# Swaps in a nanobody against a serine/threonine protein kinase

The target sequence, from an animal non-specific serine/threonine protein kinase: MNDTSMGEKPRSLRFTWSMKTTSSMDPPEMMDEIKKVLDLNSCDYEQRENFLLFCCHGNPADANHVQWEMEVCKLPRLSLNGVRFKRIAGTSINFKNIASKVANELKL

The starting nanobody: QVQLQESGGGLVQAGGSLRLSCAASGSLSGFKLSTWYRQAPGKQREWVATMIAEEDPDYASSVEGRFTLSRDNAKNTVYLQMNSLKPEDTAVYYCNLKGFGLNYWGQGTQVTVSS

Modelled complex:
């Protein structure tokens, strides 16, 4: 999404590398499962909105440090919920390594 | 075990300013995230601002431009400068330090903004 023009738009989950994480589970329970998996993978996170986590992995002083967001979103066309991943900082390779591991371990 | 002590809260008129302090009993360098949260009665805890290591802070949209997060490594203290306060900023403010398997919270400091 590139919203440079105006207006509020509903967030929609696009088909990206993270699209394999859909569920009929209620969003609060999905947030709990995400936090469980993040804990198991030595990721630190903070909840910045009701369904949005800011996440990081690795030492900020090291080149392997990664920051990303995880958001539970509605997918109205499918009547399901999904998890959006967005890289904030760190290399694409390091992000994909940790994000894929987390995504694969989610029991949604 | 690191102890966190918040201070600087109080009663202030709308438009006023307060500076919150979060004094840690140990070095701030042991943490990735230095965060302020707030919670008004009957509401969920709300994220306010985070500094990741020594990087420029991130702010919630409701406080950006009015609040400034900073830290003083020599004093092991994290600060939240709050300007242009509004009644909706009324809450208990909590300091949180996280990283490397550690997660510490302060007891909170009350901020009350009268209209």
């Amino acid at each position: 999404m590139n919203d440079t023009s105006m207006g509020e738009k509903p967030r929609s989950l696009r088909f990206t590398w993270s699209m394999k994480t859909t569920s009929s589970m209620d969003p609060p329970e999905m947030m709990d499962e995400i936090k469980k998996v993040l804990d198991l993978n030595s990721c630190d996170y903070e909840q910045r909105e009701n369904f949005l986590l800011f996440c990081c992995h690795g030492n900020p002083a090291d080149a392997n440090h990664v920051q990303w967001e995880m958001e539970v979103c509605k997918l109205p066309r499918l009547s399901l919920n999904g998890v959006r991943f967005k890289r904030i900082a760190g290399t694409s390779i390091n992000f994909k390594n940790i994000a894929s591991k987390v995504a694969n371990e989610l029991k949604l | 075990q690191v102890q966190l002590q918040e201070s600087g809260g109080g009663l202030v008129q709308a438009g006023g300013s307060l500076r919150l302090s979060c004094a840690a009993s140990g070095s701030l360098s042991g943490f990735k995230l230095s965060t302020w949260y707030r919670q008004a009665p009957g509401k969920q805890r709300e994220w306010v601002a985070t500094m990741i290591a020594e990087e420029d802070p991130d702010y919630a949209s409701s406080v950006e431009g009015r609040f400034t997060l900073s830290r003083d490594n020599a004093k092991n203290t994290v600060y939240l400068q709050m300007n242009s306060l509004k009644p909706e900023d009324t809450a208990v403010y909590y300091c949180n330090l996280k990283g490397f398997g550690l997660n510490y919270w302060g007891q909170g400091t009350q901020v009350t903004v009268s209209s």

The site was a patch of β-strands on the target, presenting acidic D44 and E46, basic R48, polar Q67 and hydrophobic F54 and C56, beside a loop carrying G58, N59, P60 and H65. Numbering is sequential along each chain and follows no antibody scheme.

The nanobody's CDR1 set K32 against target D44, L33 against C56 and T35 against E46. Its CDR2 reached target E46, R48, F54 and P60, with framework W47 also leaning on R48, while CDR3 met target N59 and the backbone of Y45. All structures and outcomes here were predicted by computation, and none was checked by experiment.

## T50S

The first swap, T50S in CDR2, was predicted to be advantageous. Threonine had rested against target E46 and hydrogen-bonded to it. Serine kept that bond and added one to target R48, while binder I52 gained contact with target Q67. Losing the methyl group may have let the hydroxyl settle between the two charged side chains. This mutant became the best design so far.

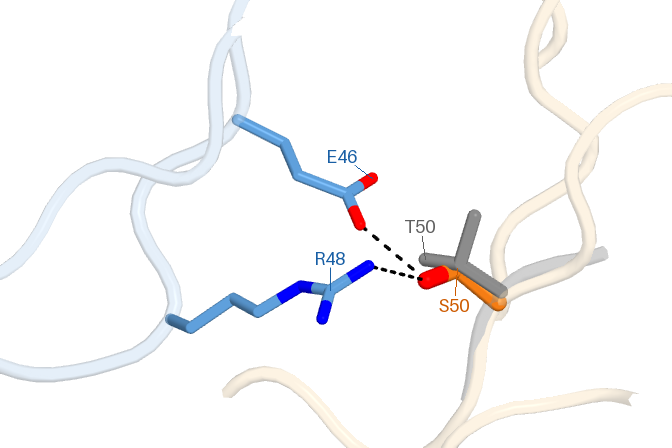
T50S beside target E46 and R48, with the old side chain in gray, the new one in orange and target residues in blue. The close-ups each come from a single predicted structure, whose polar contacts are dashed; some don't hold up in repeat predictions, and the text doesn't count them.

## L33R

In CDR1, L33R was predicted to be severely damaging. Leucine touched target E46 in the best design so far, but the mutant could not be placed reliably. Arginine might seem a natural partner for glutamate, yet its charge was probably ill suited to the nearby hydrophobic target residues F54 and C56.

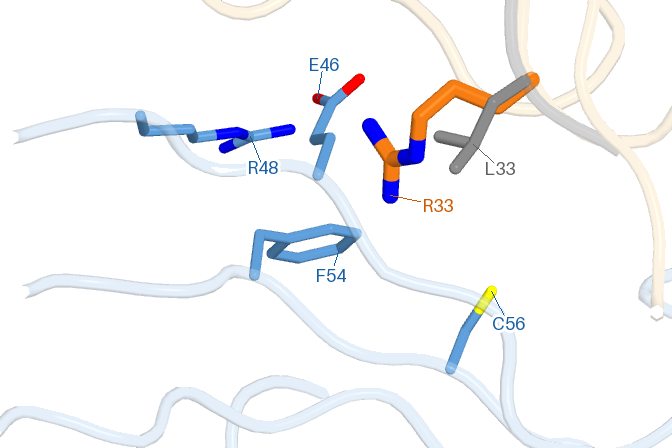
L33R laid onto the earlier design's pose, with target E46, R48, F54 and C56.

## K98I

The prediction for K98I in CDR3 was that it would be damaging. Lysine had donated a hydrogen bond to the backbone of target Y45. Isoleucine, whose side chain has no donor, lay against target D44 instead, apparently a poor exchange. Lysine stayed.

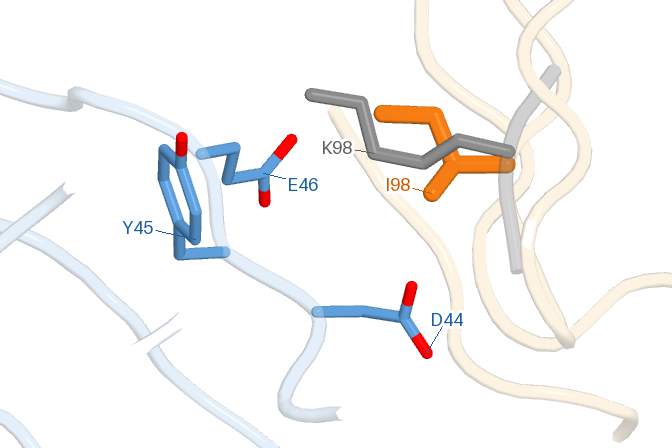
K98I with target D44, Y45 and E46.

## K32Q

K32Q in CDR1 came out as strongly damaging in the prediction. Lysine had lain along target D44 and P60, forming a salt bridge with D44 and a hydrogen bond to the G58 backbone. Glutamine kept the backbone bond and touched target C56, P60 and H65, but lost the salt bridge. Elsewhere, the backbone of binder F100 gained a bond to target D44, and binder E55 lost one to target Q67. The missing positive charge seemed the likeliest cost.

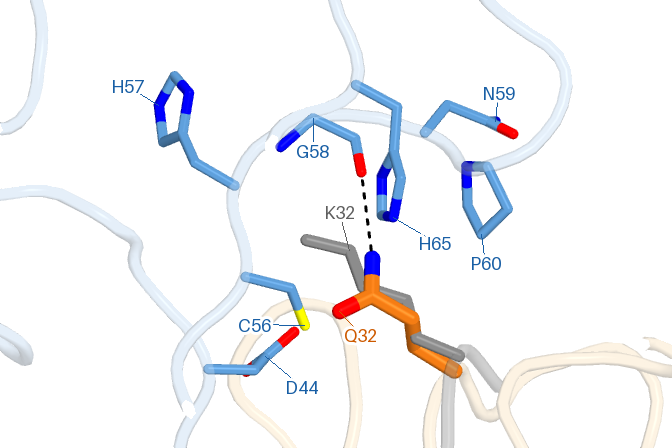
K32Q among target D44, C56, G58, P60 and H65.

## L33F

An aromatic swap in CDR1, L33F, was predicted to be advantageous. Where leucine had reached only target E46, phenylalanine spread across D44, Y45, E46, F54 and C56. The backbone of binder F100 also gained a hydrogen bond to target D44, although binder I52 lost touch with target P60. A flat, nonpolar ring plausibly covered these strands more completely. F33 joined S50 in the best design so far.

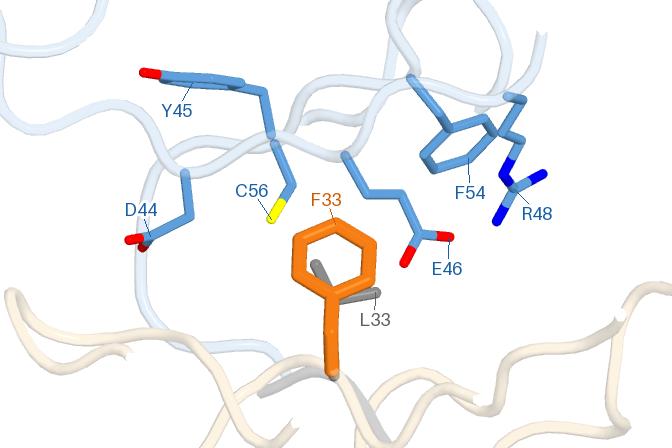
L33F with target D44, Y45, E46, R48, F54 and C56.

## A53G, D58E and F100I

Together, A53G and D58E in CDR2 and F100I in CDR3 were predicted to be highly damaging. Glycine gave up alanine's contact with target P60. Glutamate preserved the salt bridge to target R48 without aspartate's close packing. Isoleucine kept the backbone bond to target D44, but lay against S42 and D44 in place of N59. Binder K98 also lost its bond to target Y45. The cost could not be assigned to any one swap, and none was kept.

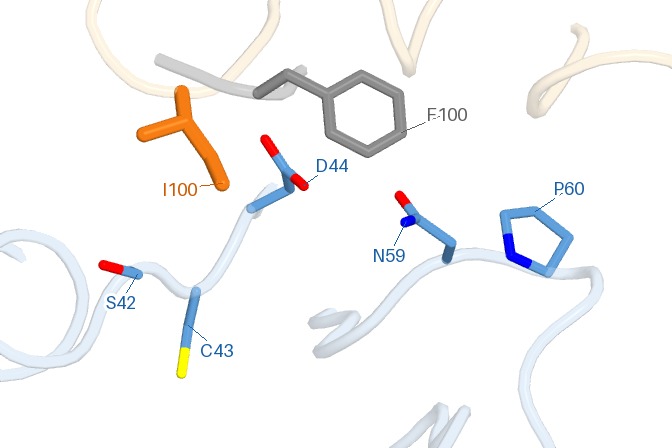
F100I with target S42, C43, D44, N59 and P60.

## I52L, D56Q and F100W

The mutant combining I52L and D56Q in CDR2 with F100W in CDR3 was predicted to be advantageous. Leucine retained isoleucine's contact with target Q67 but not with F54. Binder position 56 had no lasting contact before or after. Tryptophan did what phenylalanine had done, resting on target N59 while its backbone bonded to target D44. These contacts did not explain the gain, and all three swaps passed together into the best design so far.

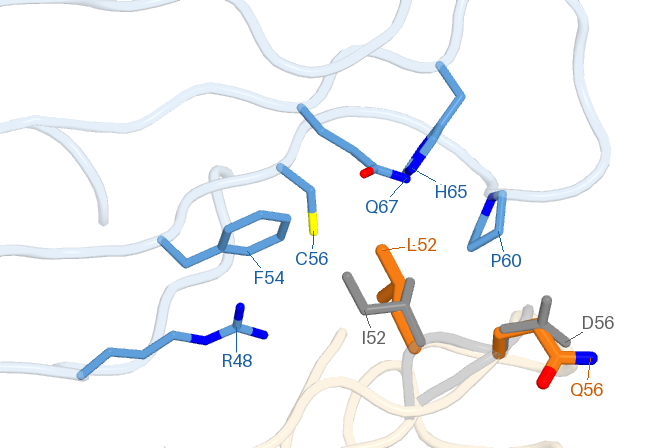
I52L and D56Q with target R48, F54, C56, P60, H65 and Q67.

## K32Y

Back in CDR1, K32Y was predicted to be severely damaging. Tyrosine lay against target D44, C56 and P60, but made neither lysine's salt bridge to D44 nor its bond to the G58 backbone. As with glutamine, contact from a neutral side chain appeared unable to replace a well-placed charge.

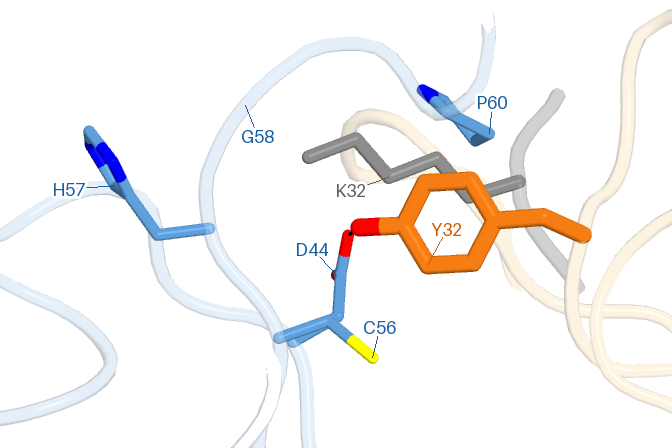
K32Y with target D44, C56, H57, G58 and P60.

## G101L

A strongly damaging effect was predicted for G101L in CDR3. Glycine had only grazed target D44, yet with leucine the nanobody had no dependable position on the target. Direct contacts offered little explanation. The loop may have needed a backbone conformation that glycine adopts easily, or lacked room for a side chain.

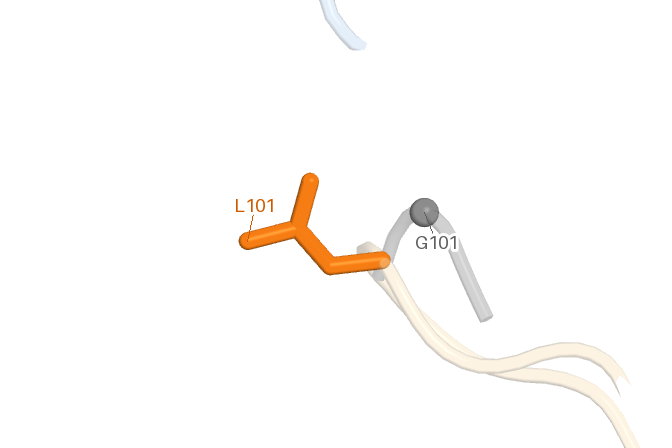
G101L laid onto the earlier design's pose, with no target residue near enough to be drawn.

## K32N, L52I and D58Y

Combining K32N in CDR1 with L52I and D58Y in CDR2 was predicted to be very damaging. Asparagine hydrogen-bonded to target D44, H65 and the G58 backbone and touched C56 and P60, but could not form a salt bridge. Isoleucine contacted target F54 in place of Q67. Tyrosine scarcely reached target R48, which aspartate had held by both charge and packing. Losing the ion pairs on either side of the site was a plausible cause, though the swaps were not separated.

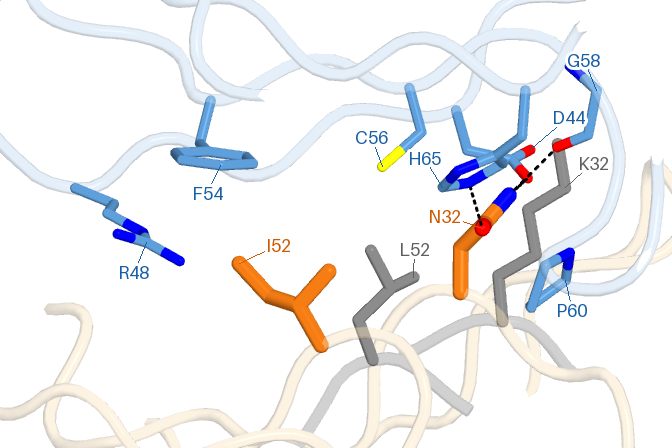
K32N and L52I with target D44, R48, F54, C56, G58, P60 and H65.

## K32R, F33L and P57I

K32R and F33L in CDR1, made with P57I in CDR2, were predicted to be damaging. Arginine kept the salt bridge to target D44, but left P60 and bonded to the backbone of C56 instead of G58. Leucine shrank the ring's broad footprint to target E46 alone, and binder position 57 still made no stable contact. Binder Q56 took over from E55 in bonding to target Q67. Undoing the earlier L33F swap probably contributed, so arginine's own effect remained unclear.

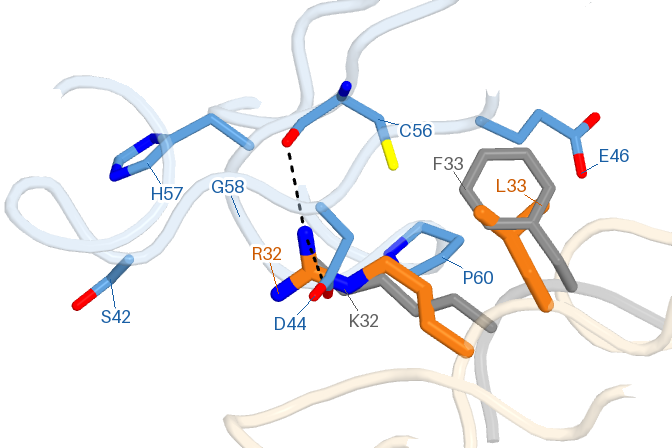
K32R and F33L with target D44, E46, C56, G58 and P60.

## F33Y

F33Y, which added a hydroxyl to the CDR1 ring, was predicted to be severely damaging. Phenylalanine had covered the target strands from D44 and E46 across to F54 and C56, whereas the mutant gave no convincing arrangement of the complex. The hydroxyl may have lacked space or a bonding partner. Together with L33R, this suggested a position that needed a nonpolar side chain.

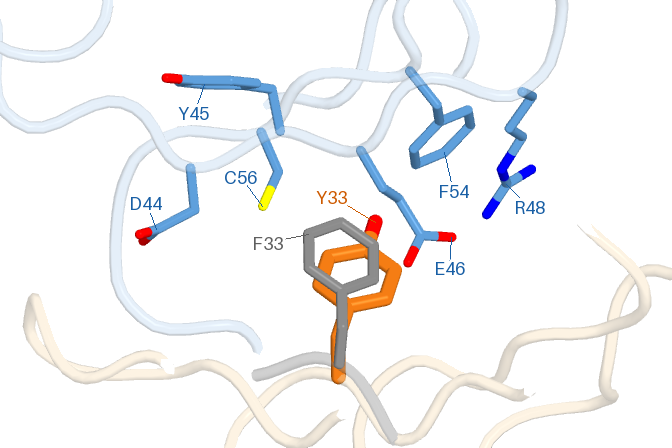
F33Y laid onto the earlier design's pose, with target D44, Y45, E46, R48, F54 and C56.

## E55F

The CDR2 swap E55F was predicted to be tolerated, leaving the design about level. Glutamate's hydrogen bond to target Q67 gave way to contact between the new ring and target H65. Either the interactions were of similar worth or this position contributed little. The best design so far kept E55.

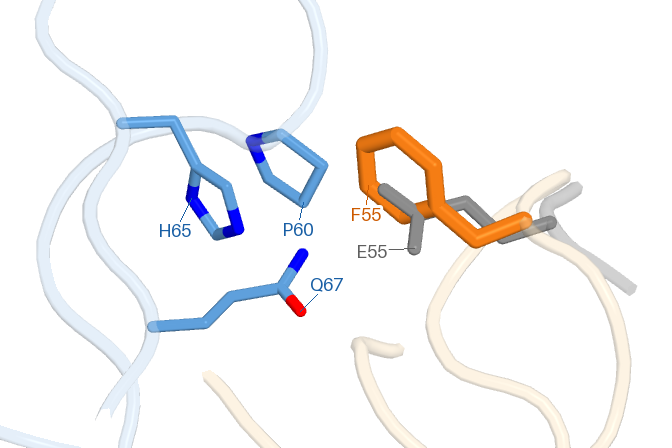
E55F with target P60, H65 and Q67.

## T35G, S50R and L52Y

The prediction for T35G in CDR1 with S50R and L52Y in CDR2 was a heavily damaging one. Binder T35 and S50 had both hydrogen-bonded to target E46, with S50 also bonding to target R48, and binder L52 had touched target Q67. No trustworthy placement emerged for the mutant. Removing both hydroxyls, bringing an arginine near target R48 and adding a bulky ring could each have contributed.

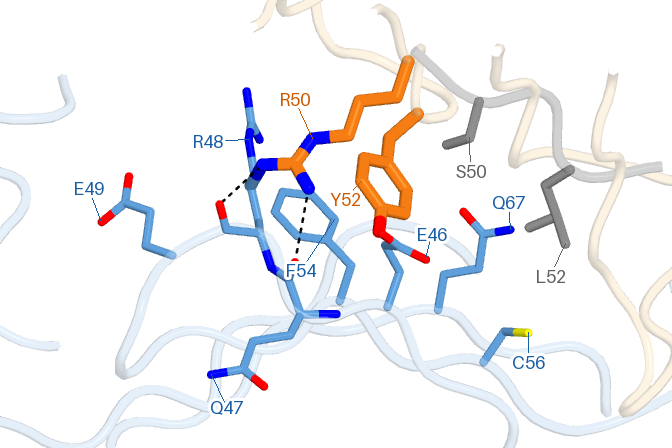
S50R and L52Y with target E46, Q47, R48, E49, F54, C56 and Q67.

## L52Q

On its own, L52Q in CDR2 was predicted to be highly damaging. Glutamine lay against target F54, where leucine had met Q67. Binder T35 and W47 gained packing against target E46, while binder K32 lost contact with target P60. A polar amide was probably a poor match for this partly hydrophobic surface.

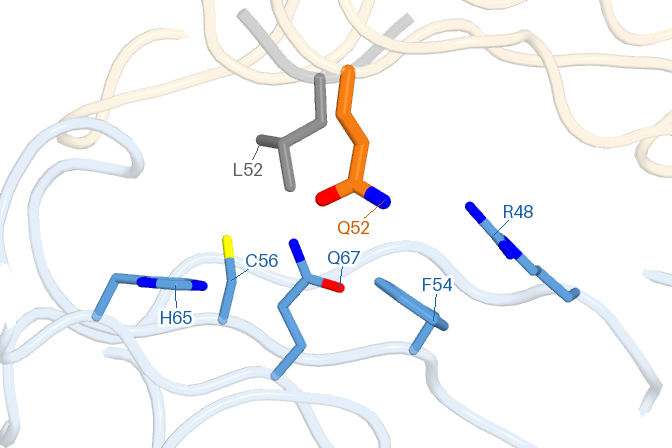
L52Q with target R48, F54, C56, H65 and Q67.

## L52H

At the same position, L52H was predicted to be severely damaging. The nanobody shifted on the target, and leucine's contact with target Q67 was replaced by a bond from the histidine backbone to target E46. Binder W47 picked up target Q47, E49 and N50, but binder K32 lost its packing against target D44 and P60 and its bond to G58. The polar ring apparently could not be accommodated without disturbing CDR1's hold.

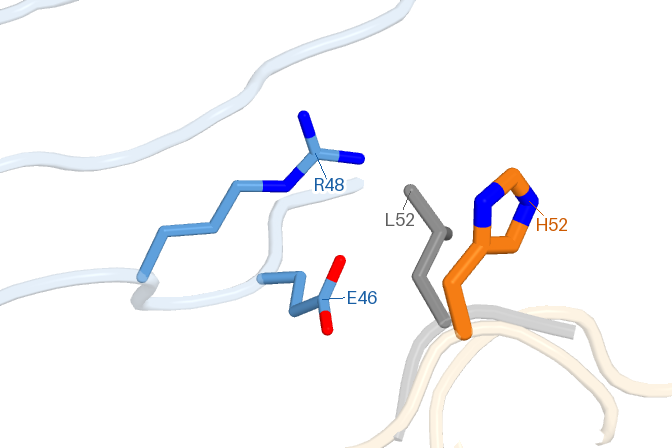
L52H with target E46 and R48, the old binder laid onto the new pose.

## G99N

For G99N in CDR3, the predicted effect was strongly damaging. Both glycine and asparagine merely brushed target D44. Neighboring binder W100, however, moved from target N59 to S42, and binder T35 and W47 gained packing against target E46. The cost therefore seemed indirect, perhaps through a change in loop shape.

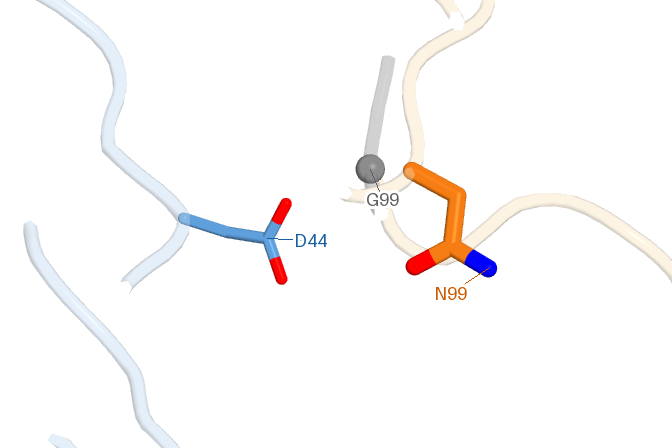
G99N with target D44.

## The final design and what the target wants

The best design overall carried L33F, T50S, I52L, D56Q and F100W. This set was predicted to be strongly advantageous over the start, and its interface was modelled with confidence.

Its sequence: QVQLQESGGGLVQAGGSLRLSCAASGSLSGFKFSTWYRQAPGKQREWVASMLAEEQPDYASSVEGRFTLSRDNAKNTVYLQMNSLKPEDTAVYYCNLKGWGLNYWGQGTQVTVSS

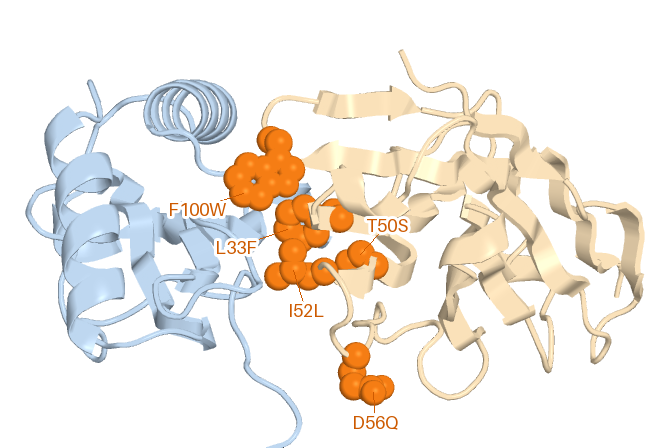
The whole final complex, with the target in pale blue, the binder in pale orange and the side chains that differ from the start as orange spheres.

The predictions favored a nonpolar center flanked by complementary charges. Phenylalanine at binder position 33 covered the target strands around F54 and C56; leucine did less well, and tyrosine and arginine far less. On the flanks, binder K32 paired with target D44 and binder D58 with target R48. The evidence for lysine was firmer, since D58 was only changed alongside other residues.

Near target E46, the favored design had small hydroxyl side chains at binder positions 35 and 50, with serine preferred to threonine at 50. Binder position 52 suited an aliphatic residue such as leucine. In CDR3, the design kept K98 to bond with the target backbone and an aromatic residue at 100 against target N59. Binder position 55 accepted either glutamate or phenylalanine.

Above all, the predictions argued against neutralizing binder K32, putting polar groups at binder positions 33 or 52, and replacing the CDR3 glycines at 99 and 101, however little those glycines touched the target.